# Mutating a minibinder against a PadR family regulator

The target is a PadR family transcriptional regulator from Eubacteriales.

Target sequence: MKKEDFKNNQKRDVSENFEAQFKKATLTLMVLTILSEREMYAYEIGQVALQRSNGRYKMPLLYTTINKLQEQGFVIESNKVISEDNRVRIYYRITDDGLIHLERLKLLYAELDQVIWSVVYNKDLSESVMAALYDGGNNEQNR

Starting binder: MNPPTPEQLKKIPELYREYEENVEKYERAARELASEGVPVDPDESKLKKMEEEFLYKLKQVKKQ

In silico complex, binder last:
Amino acid sequence: MKKEDFKNNQKRDVSENFEAQFKKATLTLMVLTILSEREMYAYEIGQVALQRSNGRYKMPLLYTTINKLQEQGFVIESNKVISEDNRVRIYYRITDDGLIHLERLKLLYAELDQVIWSVVYNKDLSESVMAALYDGGNNEQNR
Amino acid sequence: MNPPTPEQLKKIPELYREYEENVEKYERAARELASEGVPVDPDESKLKKMEEEFLYKLKQVKKQ
């Protein structure tokens, strides 16, 4: 076994675990967001996420997540169709409770995003970066 | 709940990787058939079964 293979495998495992957990934590937010726009069958939801993310957000456990959301009352079946390739497609729709939950998730994620940003980039450095980003012509030295 | 053993810590990422690779391989095969002029989505019942098998394997590893 070569050292390089071991190092590369270890780095990939750590990064893949972080990404997998992040996707798992955000699945409800992503599914409800996409269904808030129109009714879709399950595979279609995954493809919309993939396309919007330029291939970066591939949904794991999509069917399990939809089942969970149905049990929670956030999603229901709206229609069942037999496609041209003779396969059953179940269309899903977000419920009113689902829309309410989605709005809470959006607010919570925005708050958590700001928390992570502040911690990761040090508050003092983030304040300097934020001042530069939002400087609308007031270019005075601040201390 | 018991803390995961060293074997579980190694096995769980391997199960996630295997599941994702199997799904990717199946989806690629379905897209290659579609390239013959008719778009065909992957069979959702097979994708759902792959999820169920993964979750079953994960549950067995976590039982210890």

All structures and effects on binding described here are computed, not measured.

## Step 1: R28E and K48W

Is the binder with R28E and K48W predicted to bind better, worse or the same as the starting design? Better, and it becomes the working design.

In the binder's second helix, Lys48 rests against the target's Tyr63, while the broader Trp48 also reaches Asn67. Position 28, in the first helix, has no lasting contact either way. The added packing may help, but so may the charge reversal.

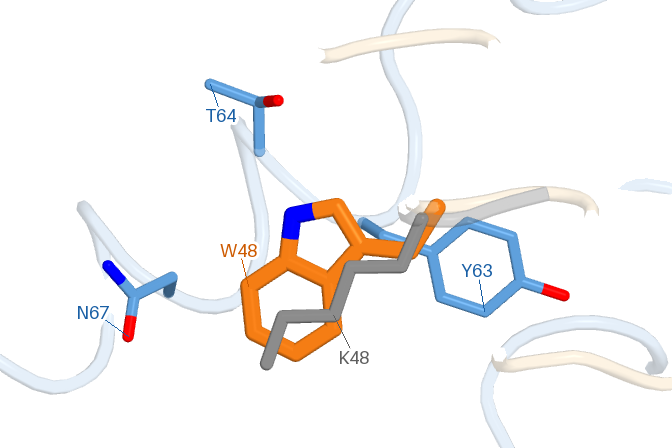
K48W beside target Tyr63, Thr64 and Asn67, with the old side chain gray, the new one orange and target residues blue. Dashes in these pictures mark polar contacts in a single prediction; a bond that most other predictions lack is treated as absent in the text.

## Step 2: Y16V and E27L

Gain, loss or no change from Y16V and E27L? A large predicted loss, so both are dropped.

In the first helix, binder Tyr16 lies against target Ala20 and hydrogen-bonds to Gln21. Binder Glu27 hydrogen-bonds to target Tyr43 and forms a salt bridge with Lys58. Valine and leucine cannot supply these polar links, which may be why no reliable complex emerges.

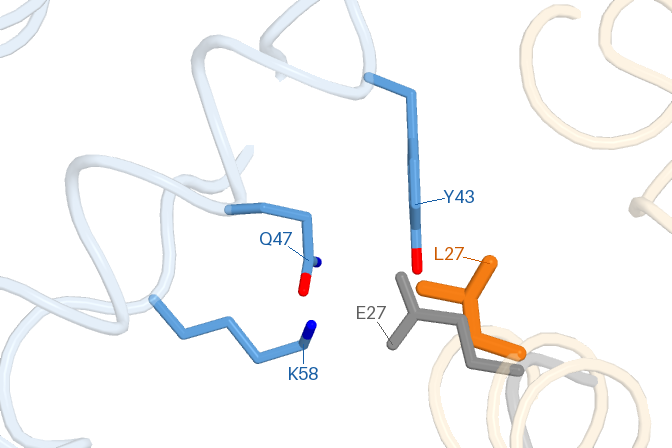
E27L, laid onto the earlier pose, near target Tyr43, Gln47 and Lys58.

## Step 3: E27G and L55V

Following E27G and L55V, how does the binder compare with the working design? It is predicted to bind worse and is set aside.

Glycine gives up binder Glu27's bonds to target Tyr43 and Lys58. In the second helix, Leu55 covers target Leu61 and Thr64, which the shorter valine only grazes. Both substitutes also favor helices less, so either could contribute.

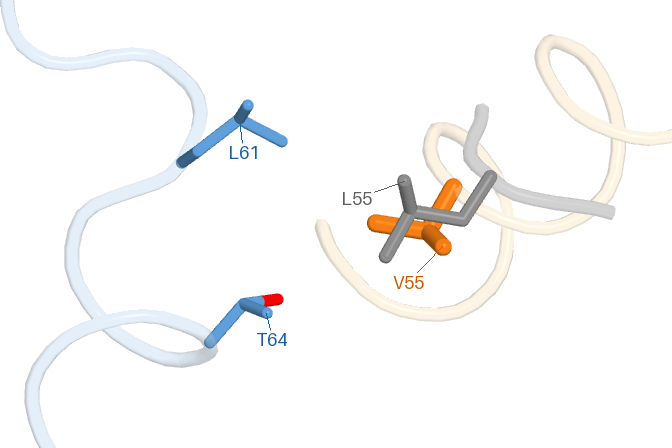
L55V beside target Leu61 and Thr64.

## Step 4: R17K and P42K

Do R17K and P42K weaken the interaction? Yes, the predicted weakening is severe, and neither is kept.

Binder Arg17, in the first helix, only brushes target Glu16 here, while Pro42, in the loop between the helices, sits against target Tyr43. The variant has no dependable pose. Lysine at 42 may loosen the loop and bring positive charge near target Arg87, though R17K could share the blame.

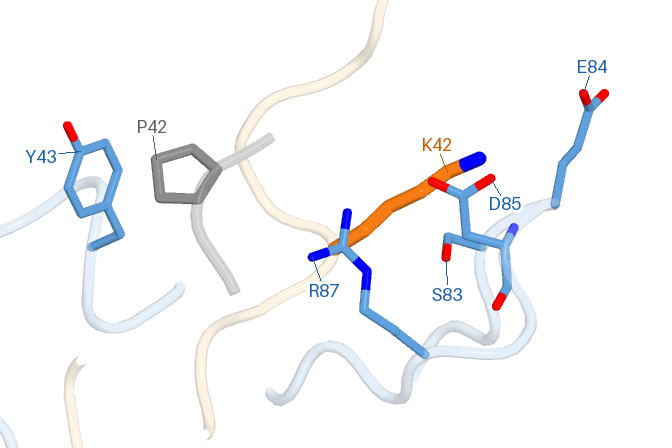
P42K, laid onto the earlier pose, near target Tyr43, Asp85 and Arg87.

## Step 5: N2P and Y19F

Which way do N2P and Y19F shift predicted affinity? Downward, so the working design stays.

Binder position 2 makes no lasting contact as either residue. Tyr19, in the first helix, touches target Pro60 and hydrogen-bonds to the backbone of Leu61. Phenylalanine rests on Leu61 but lacks the hydroxyl for that bond, the likeliest cost.

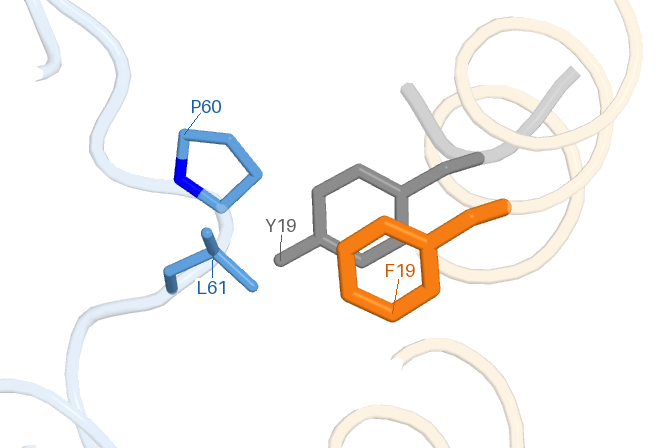
Y19F beside target Pro60 and Leu61.

## Step 6: R17Q and D43Q

Is the R17Q and D43Q variant better, worse or the same? Worse in the prediction, and it is discarded.

Neutral Gln17 loses the binder's faint touch on target Glu16, while loop residue 43 stays against target Arg87. Binder Glu44 also loses its hydrogen bond to target Tyr63. Each mutation removes a charge opposite to its target neighbor's, plausibly reducing attraction.

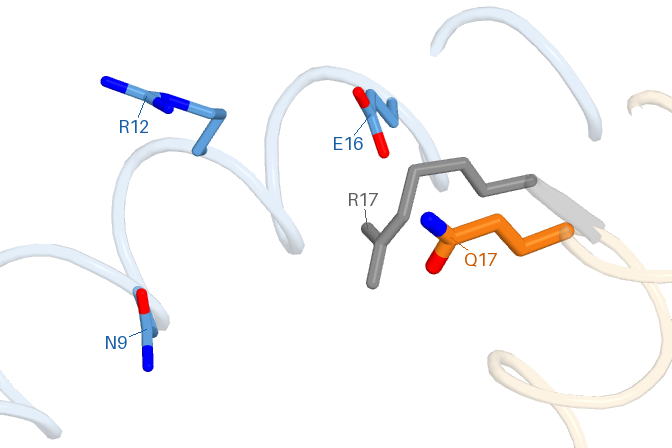
R17Q near target Asn9, Arg12 and Glu16.

## Step 7: D41I and P42L

Gain, loss or no change from D41I and P42L? A predicted loss, so neither carries forward.

In the binder's loop, Asp41 forms a salt bridge with target Arg89 and a backbone hydrogen bond with Arg87, while Pro42 meets target Tyr43. The new pose is uncertain, but isoleucine cannot pair with arginine, and leucine lacks proline's rigidity.

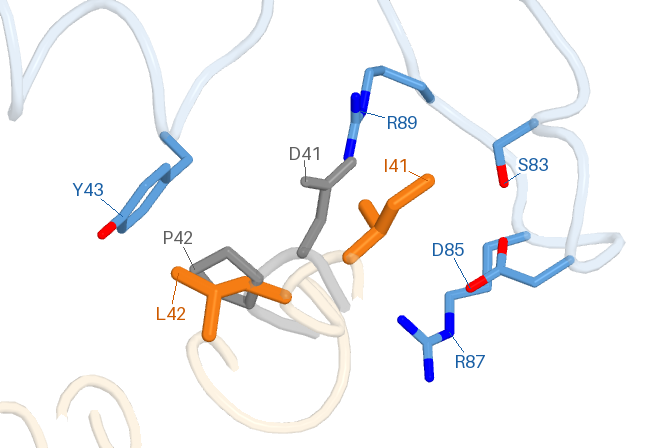
D41I and P42L near target Tyr43, Arg87 and Arg89.

## Step 8: P13M and W48M

How does the binder compare after P13M and W48M? It is predicted to bind better and becomes the working design.

Binder Pro13 touches only target Asn17, whereas methionine extends to Asp13 and Glu16 and should suit the first helix better. Met48 keeps target Tyr63 but releases Asn67, so that contact appears dispensable. Binder Lys62 also no longer sits close to the like-charged target Lys24.

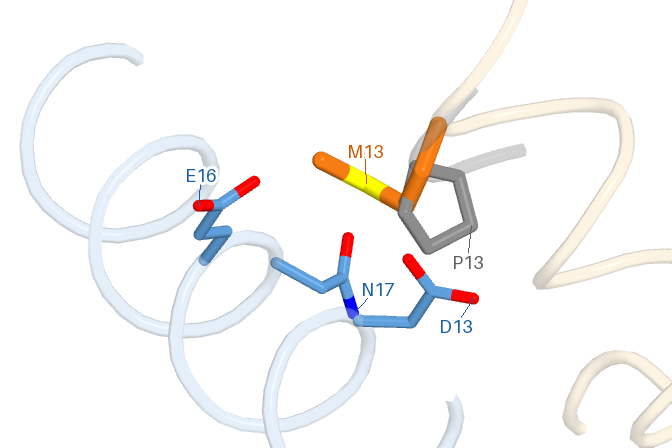
P13M beside target Asp13, Glu16 and Asn17.

## Step 9: L47I and L55H

Do L47I and L55H weaken the interaction? Yes, greatly, according to the prediction, and both are dropped.

In the second helix, binder Leu47 lies against target Tyr43 and Tyr63, and Leu55 against Leu61 and Thr64. No trustworthy pose remains. Isoleucine branches nearer the backbone and histidine is more polar, so either may spoil this largely hydrophobic fit.

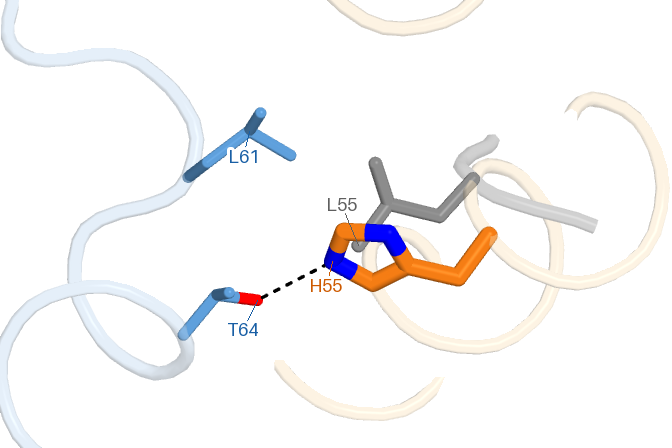
L55H near target Leu61 and Thr64.

## Step 10: K10W and M13L

In which direction do K10W and M13L move predicted affinity? Sharply downward, so they are set aside.

In the first helix, binder Lys10 skims target Asp13, and Met13 spans Asp13, Glu16 and Asn17. The variant cannot be placed reliably. Bulky tryptophan and branched leucine may fit this polar surface less well than flexible, unbranched chains.

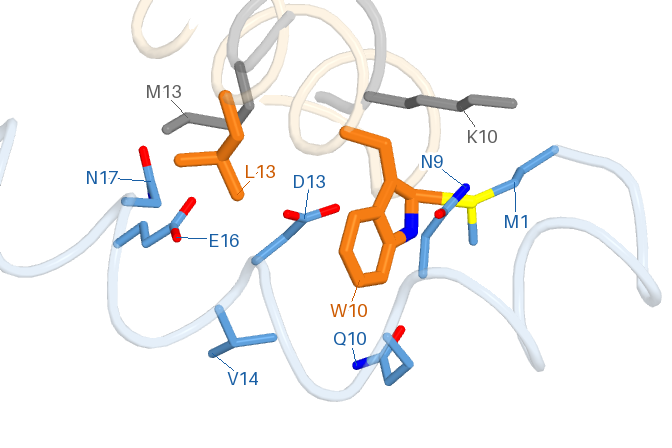
M13L and K10W near target Asp13, Glu16 and Asn17.

## Step 11: K25E, E36K and M48K

Is the variant with K25E, E36K and M48K better, worse or the same? Far worse in the prediction, and it is not kept.

Binder positions 25 and 36, in the first helix, have no lasting target contact before or after. Lys48 rests on target Tyr63 as methionine does. The contacts do not explain this result.

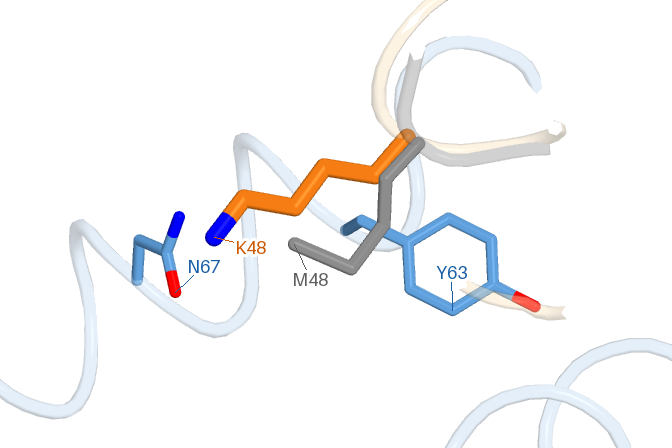
M48K near target Tyr63 and Asn67.

## Step 12: E20L and E24D

Gain, loss or no change from E20L and E24D? A predicted gain, and both join the working design.

In the first helix, binder Glu24 hardly reaches target Lys58, yet the shorter Asp24 forms a salt bridge with it. Leu20 lightly touches target Pro60, where glutamate had no regular partner. Better charge pairing and a nonpolar neighbor for proline could both help.

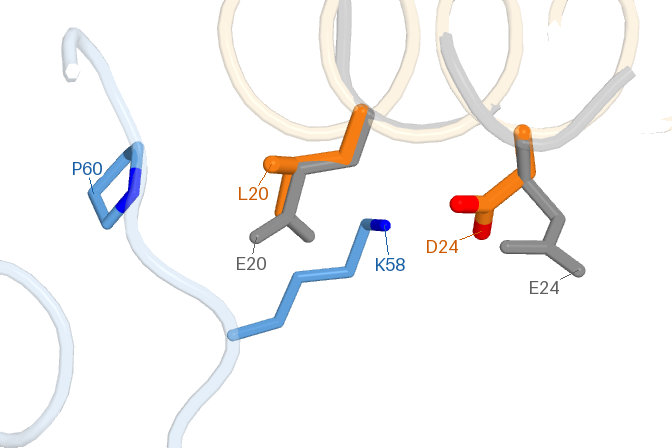
E24D and E20L near target Lys58 and Pro60.

## Step 13: D41E and L58E

Following D41E and L58E, how does the binder compare? It is expected to bind better, and both carry forward.

The longer Glu41 preserves the binder loop's bonds to target Tyr41, Arg87 and Arg89, though it leaves Tyr43. Binder position 58, in the second helix, stays out of steady contact. Binder Tyr19 shifts its packing from target Pro60 to Leu61, and binder Glu51 picks up Leu62. These small rearrangements offer no clear explanation.

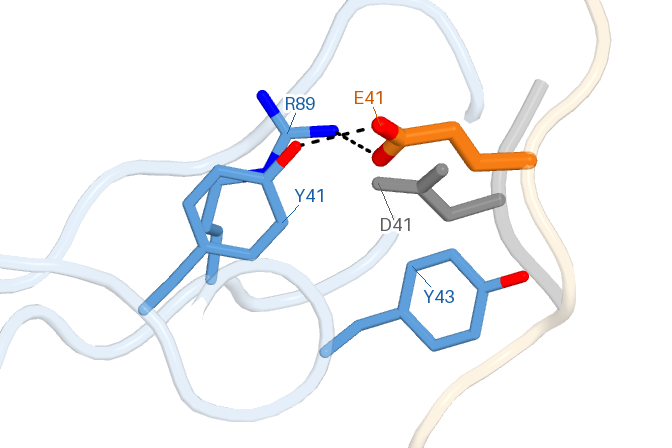
D41E beside target Tyr41, Tyr43 and Arg89.

## Step 14: E44A and E51I

Do E44A and E51I weaken the interaction? Yes, the computed loss is large, and the working design stands.

Both sit in the binder's second helix. Glu44 hydrogen-bonds to the target's Tyr43 backbone and to Tyr63. Glu51 bonds to the backbone of target Leu62, Tyr63 and Thr64, and to the Thr64 side chain. Carboxylates suit exposed backbone NH groups, whereas nonpolar side chains cannot satisfy them, which probably explains the lack of a credible pose.

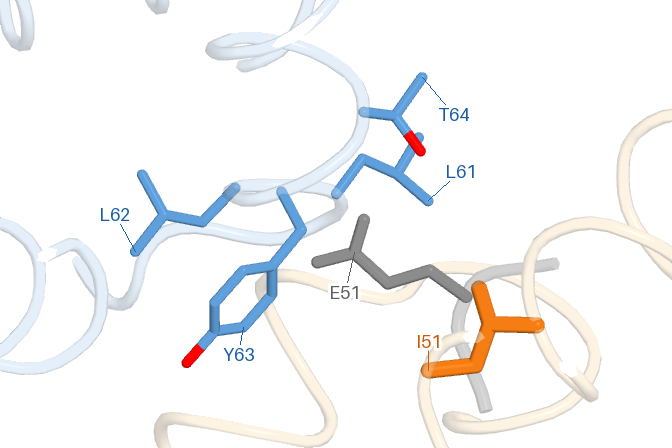
E51I, laid onto the earlier pose, near target Leu61, Leu62, Tyr63 and Thr64.

## Step 15: R17K, E44A and L55A

Which way do R17K, E44A and L55A shift predicted affinity? Steeply downward, so all are dropped.

Binder Arg17 now forms salt bridges with target Asp13 and Glu16, which lysine may span less easily. The alanines cannot reproduce Glu44's hydrogen bonds or Leu55's reach to target Leu61 and Thr64. With the pose unresolved, any of the three could be responsible.

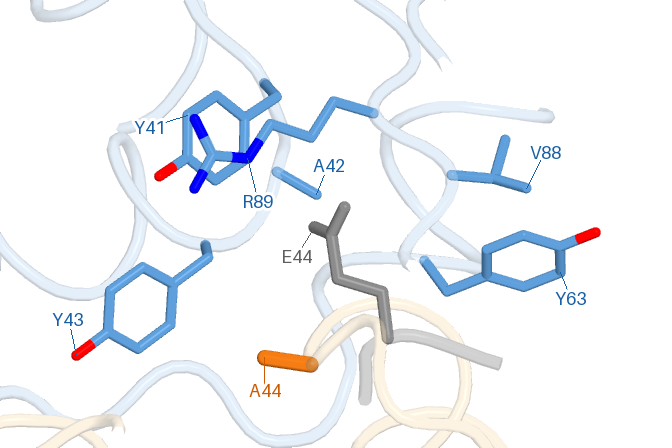
E44A near target Tyr41, Tyr43 and Tyr63.

## Step 16: V38G, V40S and M48A

Is the variant with V38G, V40S and M48A better, worse or the same? Better in the prediction, and it becomes the working design.

Neither loop valine has a lasting target contact, nor does Gly38. Binder Ser40, however, hydrogen-bonds to target Asp85 through both backbone and side chain, and binder Pro39 settles against Asp85 and Arg87. Glycine may let the loop adjust. Even little Ala48 still touches target Tyr63, suggesting bulk is unnecessary there.

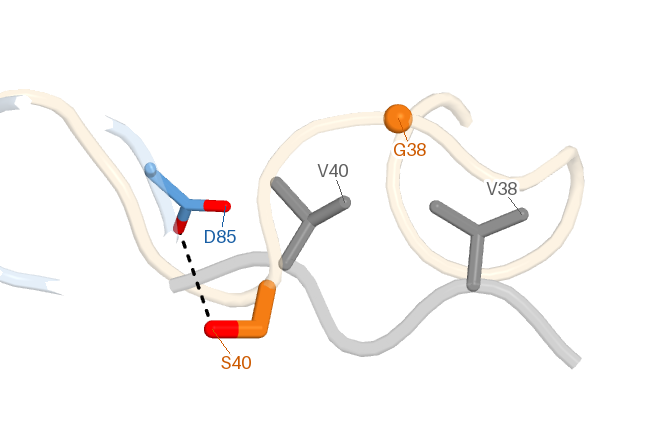
V40S and V38G near target Asp85.

## Step 17: S40D and E51N

Gain, loss or no change from S40D and E51N? A large predicted loss, so neither is kept.

Binder Asp40 loses serine's bonds to target Asp85, plausibly through charge repulsion. The shorter, neutral Asn51 keeps hydrogen bonds to target Tyr63 and Thr64 but loses Leu62. Binder Tyr19's backbone partner switches from target Leu61 to Pro60, and binder Glu27's salt bridge with target Lys58 breaks.

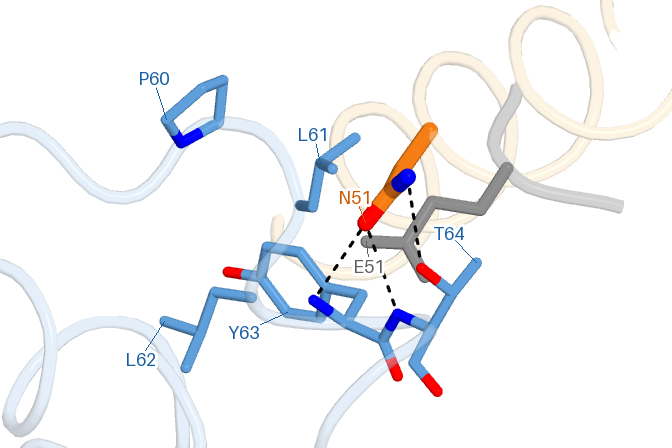
E51N beside target Pro60, Leu61, Leu62, Tyr63 and Thr64.

## Step 18: Y16F, D43Y and E44Q

How does the binder compare after Y16F, D43Y and E44Q? It is predicted to bind far worse and is discarded.

Binder Tyr16 lies against target Ala20 and Pro60, Asp43 against Arg87, and Glu44 bonds to Tyr43 and Tyr63. The variant has no convincing pose. It loses a hydroxyl and two negative charges, and adds bulk beside target Arg87, any of which could matter.

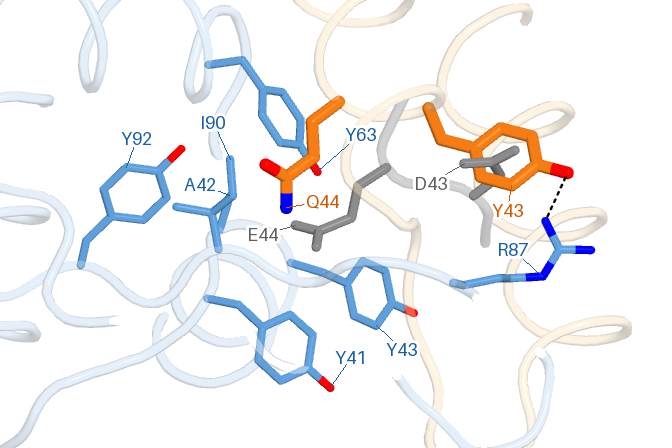
E44Q and D43Y near target Tyr43, Tyr63 and Arg87.

## The resulting design

The best design comes from step 16 and carries P13M, E20L, E24D, R28E, V38G, V40S, D41E, K48A and L58E relative to the start. Its modelled interface is confident, and it is predicted to bind far better than the starting binder.

Final binder: MNPPTPEQLKKIMELYREYLENVDKYEEAARELASEGGPSEPDESKLAKMEEEFLYKEKQVKKQ

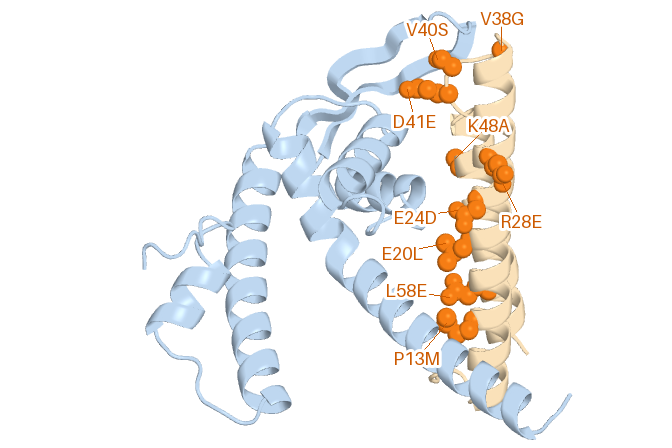
The final complex, with the target pale blue, the binder pale orange and side chains that differ from the start as orange spheres.

## What this target wants

Every step combines mutations, so preferences at single positions are inferences.

In the binder's second helix, the predictions favor Glu44 and Glu51 for hydrogen bonds to the target's backbone at Tyr43 and from Leu62 to Thr64. Around them, Leu47, Phe54 and Leu55 supply packing against target Tyr43, Tyr63, Leu61 and Thr64. Position 48 can be small.

In the first helix, they favor Asp24 and Glu27 facing target Lys58, Arg17 facing target Asp13 and Glu16, and flexible Met13 against target Asn17. Tyr16 supplies a ring against target Ala20 and Pro60, and Tyr19 a hydroxyl for the Leu61 backbone.

In the loop, they favor Ser40 as a hydrogen-bond donor to target Asp85, acids at 41 and 43 near target Arg89 and Arg87, and Pro42 against target Tyr43.

They disfavor neutralizing the acids at binder positions 27, 41, 43, 44 and 51, replacing Arg17, Pro42 or either contacting tyrosine, making Leu55 smaller or polar, and placing a negative charge beside target Asp85.